# Fitting a nanobody to an acyl carrier protein

A glutamate stands out among the small alanines and valines of the target's C-terminal helix, a charged side chain on a largely nonpolar stretch. The target is the polyketide-8 synthase acyl carrier protein from Actinomycetes, and the binder is a nanobody. All structures and changes in binding described here came from computation, not experiment.

Target sequence: MTTGHEDGGIDAGIRDEIRRIVADIVEVDVEEIGWNSHFWDELKADSLQGIEILSALERRFRITIEQSALAVMHDVQNTYEVVVAALAAARAGAR

Starting nanobody: QVQLQESGGGLVQAGGSLRLSCAASGSISSLVIMGWYRQAPGKQRELVAHSFRRGLKIYADSVKGRFTISRDNAKNTVYLQMNSLKPEDTAVYYCNAFRLLSGEVLEDYWGQGTQVTVSS

Computed backbone of the complex, before any changes:
């Protein structure tokens, strides 16, 4: 049975981890969070929970995320891109 | 293999503008980020801007409001519009791109760099 779609690669792992972090902080079942589920409008996250998500991501991935990034971190896909950008910046700076 | 070709650097007076271009070729289908870094003499390379293939853009605080990154996915080209240039923007500007690999590993590619010099 084919599962519909499988992206593969490491981006699925990072997105799954983001989904689990968001589910824990917003207090919803992880199955309720799709890649494009809107944290504020659909999952009803508030601004304090947004800051908590940002902090948890910084700890999990050992990165720094500017608080201005919260303006674009409204679903797992955008949050994944913020995390990947922070990882890339850390790698480029260490060269 | 990915090749990056920059153009557009040069000498400009403070307050002026320049536009950098970077064309990517080769095995580009899995690149997730294209962007710009810069390195002034004696300093570490620093982020200027990232542009994701899906349209998200991230800027260093030092250039927000003055620099704009844009991307033409059909041409696999990224642009950096630099306005209100200051002498502290003087650096070699490097186009770069990142590919995600399995295991959360990024593979990075860099151009040769283009000099931007801002005189007062």
């Amino acid at each position: 049975m084919t599962t519909g779609h499988e992206d593969g690669g490491i981006d699925a792992g990072i997105r799954d981890e983001i989904r689990r972090i968001v589910a824990d902080i917003v207090e919803v079942d992880v199955e309720e969070i799709g890649w494009n589920s809107h944290f504020w409008d659909e999952l009803k996250a508030d601004s304090l929970q947004g800051i908590e998500i940002l902090s948890a991501l910084e700890r999990r991935f050992r990165i720094t995320i500017e608080q201005s990034a919260l303006a674009v971190m409204h679903d797992v896909q955008n949050t994944y891109e913020v995390v990947v950008a922070a990882l890339a910046a850390a790698r480029a700076g260490a060269r | 293999q990915v090749q990056l070709q920059e153009s557009g650097g040069g000498l400009v007076q403070a307050g002026g503008s320049l536009r950098l271009s970077c064309a990517a070729s080769g095995s580009i289908s899995s690149l997730v980020i294209m962007g710009w870094y810069r390195q002034a003499p004696g300093k570490q390379r620093e982020l200027v801007a990232h542009s994701f293939r899906r349209g998200l853009k991230i800027y260093a605080d030092s250039v927000k409001g003055r620099f704009t990154i844009s991307r033409d996915n059909a041409k696999n080209t990224v642009y950096l519009q630099m306005n209100s240039l200051k002498p502290e923007d003087t650096a070699v500007y490097y186009c770069n791109a990142f590919r995600l690999l399995s295991g959360e590993v990024l593979e990075d590619y860099w151009g040769q760099g283009t000099q931007v010099t801002v005189s007062s």

Residues are numbered sequentially along each chain, not by an antibody scheme. Each design made a swap in the parent, the best nanobody up to that point. The starting nanobody had no reliable modelled placement on the target.

## 1. Ile58Leu

Ile58Leu, in CDR2, was predicted to strengthen binding. The nanobody now settled into a defined position, with Leu58 against the target's Val82. Leucine branches farther from the backbone than isoleucine, which may have suited that nonpolar neighbour. This design became the parent.

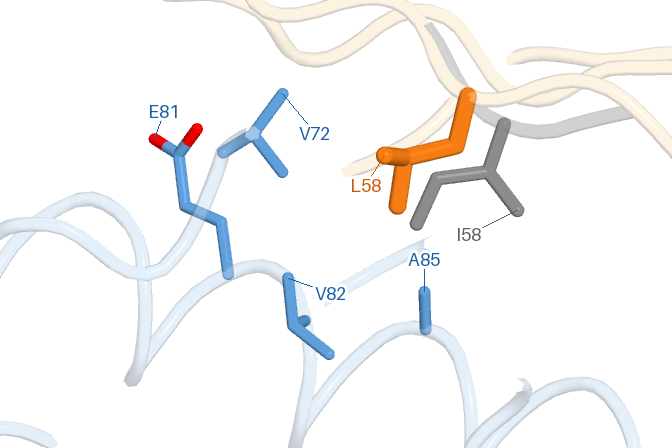
Ile58Leu near target Val72, Glu81, Val82 and Ala85, with the old side chain gray, the new one orange and target residues blue. In every panel, a dashed line is a polar contact in that particular model; some don't hold up in repeat predictions, and the text doesn't count them.

## 2. Leu101Ile

The CDR3 swap Leu101Ile was predicted to bind far worse, and the parent stayed. Leu101 had only grazed the target's Ile10, yet isoleucine left no dependable pose. So faint a contact does not explain the loss.

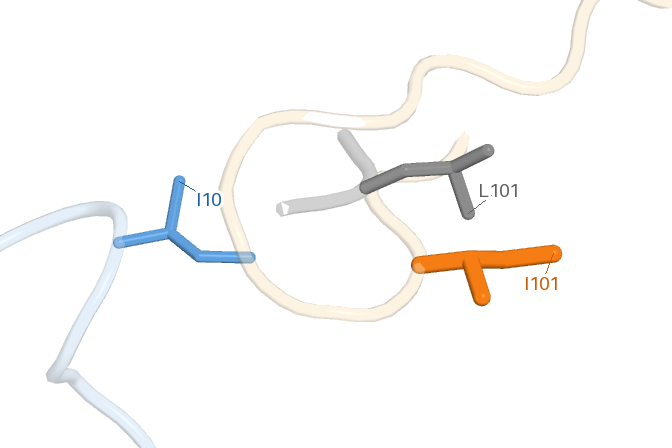
Leu101Ile laid onto the parent's pose, beside target Ile10.

## 3. Leu58Asn

Leu58Asn was predicted to be highly damaging and was dropped. Leucine's contact with target Val82 gave way to an uncertain binding mode. Asparagine is similar in shape but polar, while isoleucine had also lacked a firm pose, so both greasiness and shape seemed to matter.

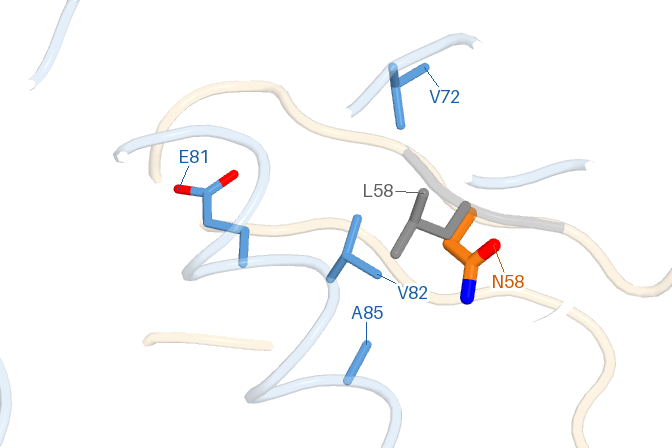
Leu58Asn superimposed on the parent's pose, near target Val72, Glu81, Val82 and Ala85.

## 4. Asp108Tyr

With Asp108Tyr in CDR3, predicted binding weakened sharply. The aspartate had rested against target Arg91 and formed salt bridges with it and Arg95. Neutral, bulky tyrosine cannot supply that countercharge, which may be why the variant could not be placed reliably. Asp108 was retained.

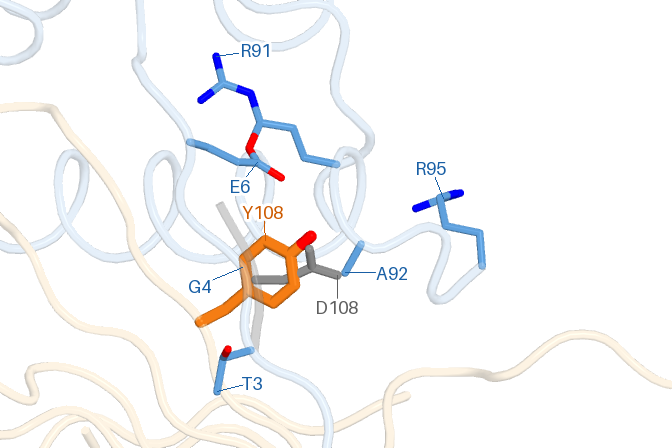
Asp108Tyr with target Thr3, Gly4, Glu6, Arg91, Ala92 and Arg95.

## 5. Glu104Asp

Glu104Asp, also in CDR3, was predicted to bind much worse and was discarded. Glutamate had lain against target Ile14 and Phe61 while pairing with Arg60; aspartate gave no trustworthy pose. The charge was unchanged, suggesting that the shorter side chain lacked the necessary reach.

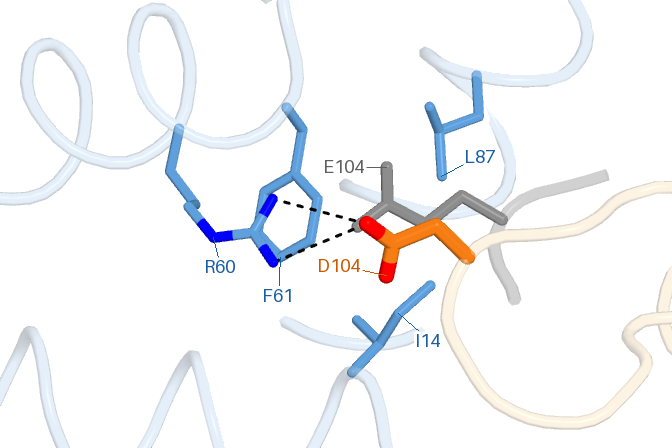
Glu104Asp amid target Ile14, Arg60, Phe61 and Leu87.

## 6. Phe52Leu

Phe52Leu, in CDR2, was predicted to strengthen binding greatly. Phenylalanine had touched target Glu81, Val84 and Ala85, and leucine kept only Glu81 and Ala85. However, the nanobody's Ile33 now met Ala85, and its Arg53 leaned on Glu81 and formed a salt bridge with it. Removing the ring probably let these neighbours approach the helix. This became the new parent.

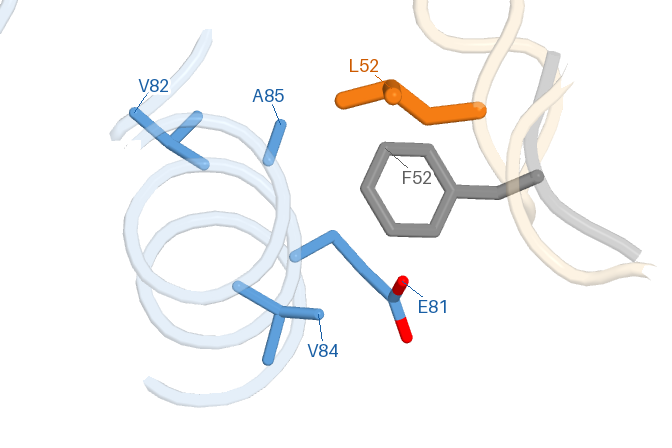
Phe52Leu facing target Glu81, Val82, Val84 and Ala85.

## 7. Phe98Ala

Trimming CDR3 with Phe98Ala was predicted to be very damaging, so the parent stood. The ring had covered target Ala88, whereas alanine made no lasting contact. The nanobody's Leu100 and Leu106 picked up target Tyr80 and Arg91, respectively, but its Ile33 left Ala85 and its Leu58 left Ala69. A methyl group was probably too small to fill the space.

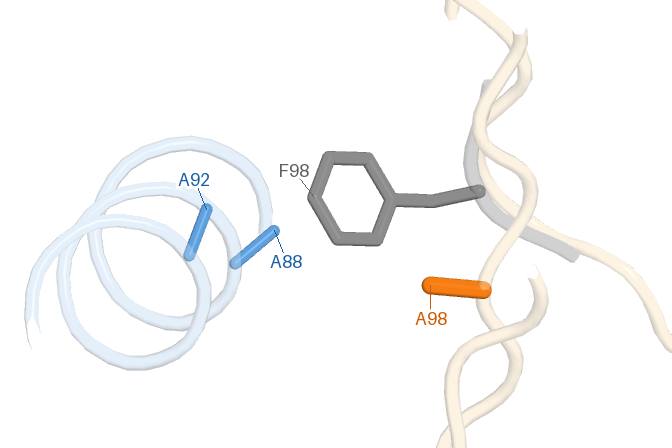
Phe98Ala opposite target Ala88 and Ala92.

## 8. Phe98Ile

Phe98Ile was predicted to weaken binding severely and was set aside. In place of a ring resting on target Ala88, there was no well-defined complex. Hydrophobicity alone was apparently insufficient without phenylalanine's length or flat face.

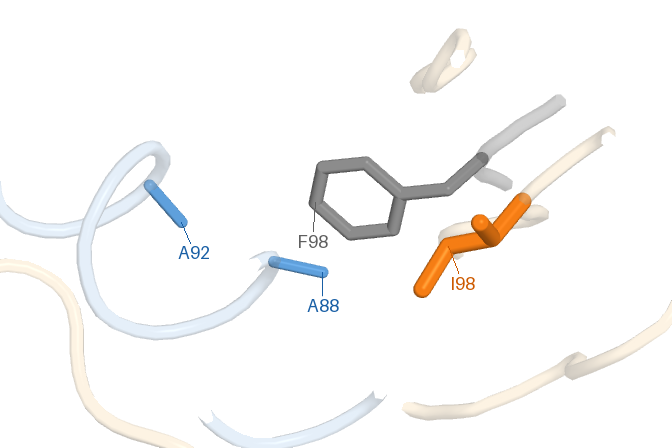
Phe98Ile with target Ala88 and Ala92.

## 9. Arg54Ser

The CDR2 swap Arg54Ser was predicted to bind worse and was not kept. On the target, arginine had made a salt bridge with Asp75, lain along Gln77 and hydrogen-bonded to Asn78. Serine instead hydrogen-bonded to Glu81, while the nanobody's Arg53 lost its hold on that glutamate and its Leu56 left Asn78. Contacts gained by Glu104 and Asp108 in CDR3 evidently did not compensate.

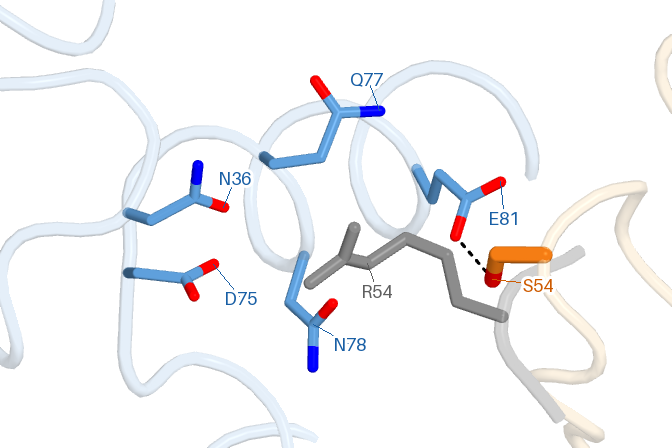
Arg54Ser near target Asn36, Asp75, Gln77, Asn78 and Glu81.

## 10. His50Asn

His50Asn, in CDR2, was predicted to be advantageous and supplied the next parent. Histidine had pressed against target Ala85, which asparagine only brushed. Meanwhile, the nanobody's Glu104 gained a hydrogen bond to the backbone of target Ile14. As at position 52, a smaller side chain beside Ala85 may have allowed a better fit elsewhere.

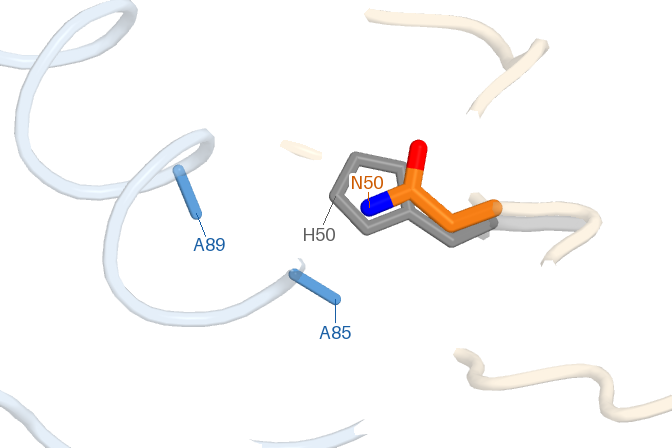
His50Asn beside target Ala85 and Ala89.

## 11. Arg54Ser

In the parent carrying Asn50, Arg54Ser was predicted to weaken binding greatly. Arginine's links to target Asp75, Gln77 and Asn78 were replaced by hydrogen bonding to Glu81, now also involving backbone. The nanobody's Arg53 moved away from the like-charged target Arg15 but again lost its Glu81 salt bridge. The swap thus appeared to cost both arginines their partners, and it was dropped.

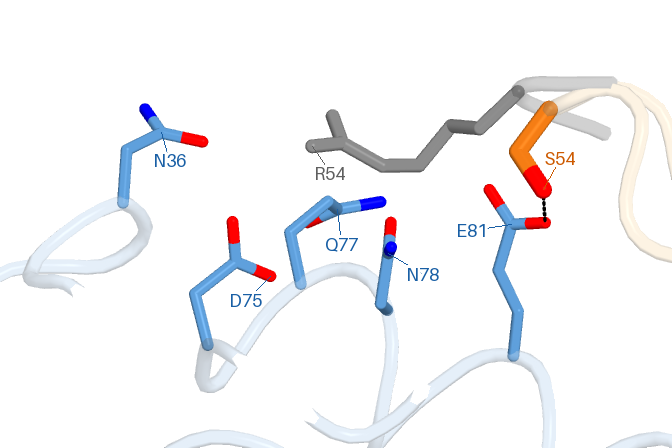
Arg54Ser in the Asn50 background, with target Asn36, Asp75, Gln77, Asn78 and Glu81.

## 12. Ile33Val

Ile33Val, in CDR1, was predicted to bind far worse, leaving the parent in place. Isoleucine had nestled against target Val84 and Ala85; valine merely skimmed Val84 and Ala88. The nanobody's Arg54 gained contact with target Glu81 while its Arg53 lost the salt bridge there. Removing one carbon seemed enough to loosen the packing and disturb CDR2.

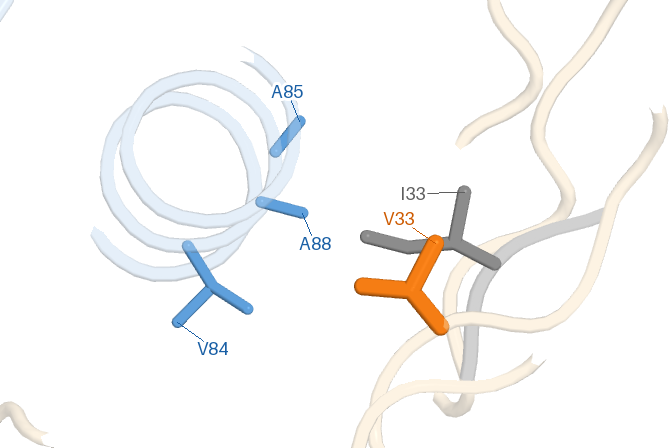
Ile33Val opposite target Val84, Ala85 and Ala88.

## 13. Phe98Ala

Repeated alongside Asn50, Phe98Ala was predicted to weaken binding, though less steeply than before. Contact with target Ala88 vanished again, this time without other notable changes, suggesting that the ring's own packing was valuable. Phe98 stayed.

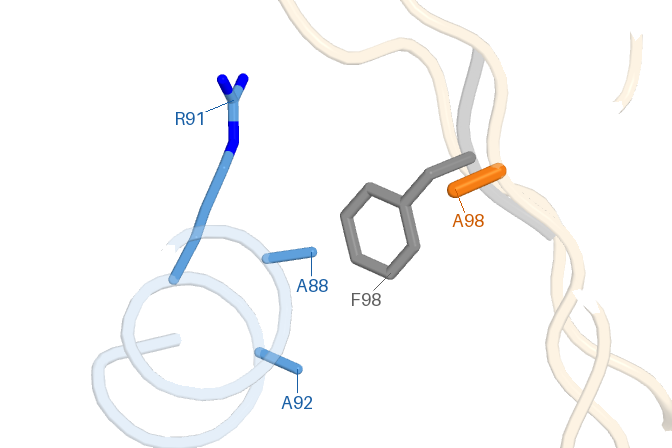
Phe98Ala in the Asn50 background, near target Ala88, Arg91 and Ala92.

## 14. Leu106Trp

Enlarging CDR3 with Leu106Trp was predicted to be strongly damaging. Leucine had fitted against target Leu87 and Ala88, with a backbone hydrogen bond to Arg91; tryptophan only lay against Arg91. New contacts appeared elsewhere, including nanobody Phe98 with target Ala92, but the nanobody's Ile33 left Val84 and its Glu104 lost the bond to Ile14. The bulky ring probably shifted the interface, and the swap was discarded.

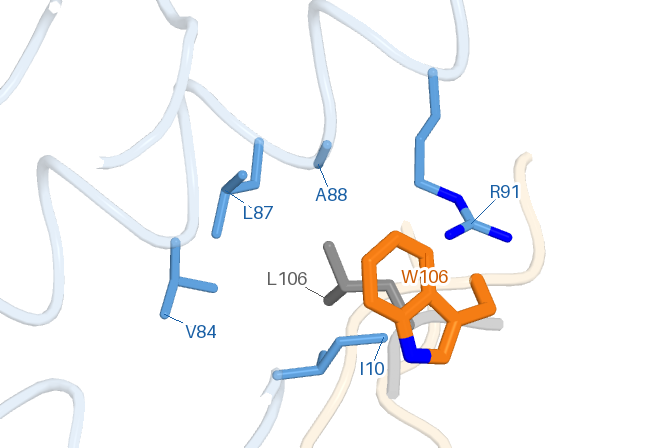
Leu106Trp among target Ile10, Val84, Leu87, Ala88 and Arg91.

## 15. Phe98Ser

Phe98Ser was predicted to bind much worse and was not adopted. Serine scarcely reached target Ala88, which phenylalanine had covered. The nanobody's Tyr37 slid from target Ala92 to Ala89, its Leu52 left Ala85, and CDR2 rearranged around Glu81. Like alanine and isoleucine, serine seemed unable to replace the ring's broad surface.

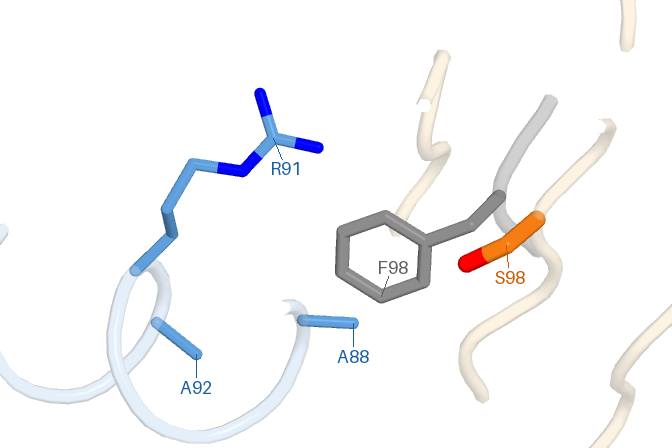
Phe98Ser facing target Ala88, Arg91 and Ala92.

## 16. Arg54Thr

Arg54Thr was predicted to weaken binding drastically, and the parent was kept. Where arginine had engaged target Asp75, Gln77 and Asn78, threonine yielded no credible placement. Like serine, it is short and uncharged, so length, charge or both were probably needed.

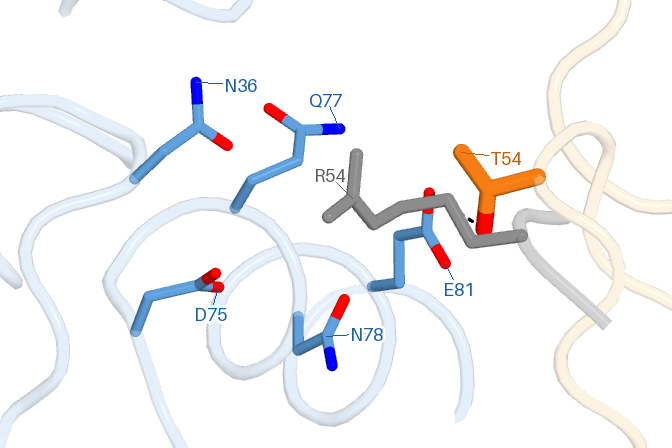
Arg54Thr with target Asn36, Asp75, Gln77, Asn78 and Glu81.

## What this target wants from a binder

The best nanobody was design 10, carrying His50Asn + Phe52Leu + Ile58Leu. It had a confidently modelled interface and was predicted to bind far better than the start.

Best nanobody: QVQLQESGGGLVQAGGSLRLSCAASGSISSLVIMGWYRQAPGKQRELVANSLRRGLKLYADSVKGRFTISRDNAKNTVYLQMNSLKPEDTAVYYCNAFRLLSGEVLEDYWGQGTQVTVSS

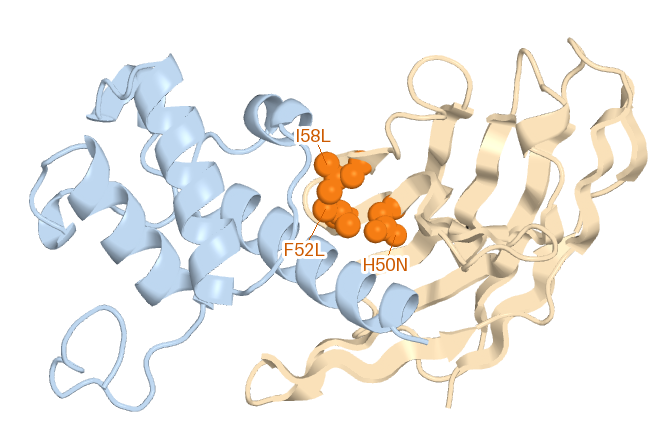
The whole final complex, with the target pale blue, the nanobody pale orange and side chains that differ from the start as orange spheres.

The predictions favored closely sized nonpolar side chains along the target's C-terminal helix: Ile33 on target Val84 and Ala85, Leu52 on Glu81 and Ala85, Phe98 on Ala88, and Leu106 on Leu87 and Ala88. Leucine was also preferred at nanobody positions 58 and 101, although neither was a main contact in the final model. The nanobody's Tyr37, Leu56, Leu100 and Trp110 added packing but were never varied.

Around that core, the predictions favored charged side chains with the reach to meet their partners. Nanobody Arg53 paired with target Glu81, Arg54 with Asp75, and Asp108 with Arg91 and Arg95. The nanobody's Glu104 hydrogen-bonded to target Tyr80 and the Ile14 backbone.

The changes to avoid, by these predictions, were rings at nanobody positions 50, 52 and 106, smaller side chains at 33, 98 and 104, and loss of charge at 54 or 108. Beside target Ala85, giving up some direct contact was favored where the rest of the nanobody gained a better fit.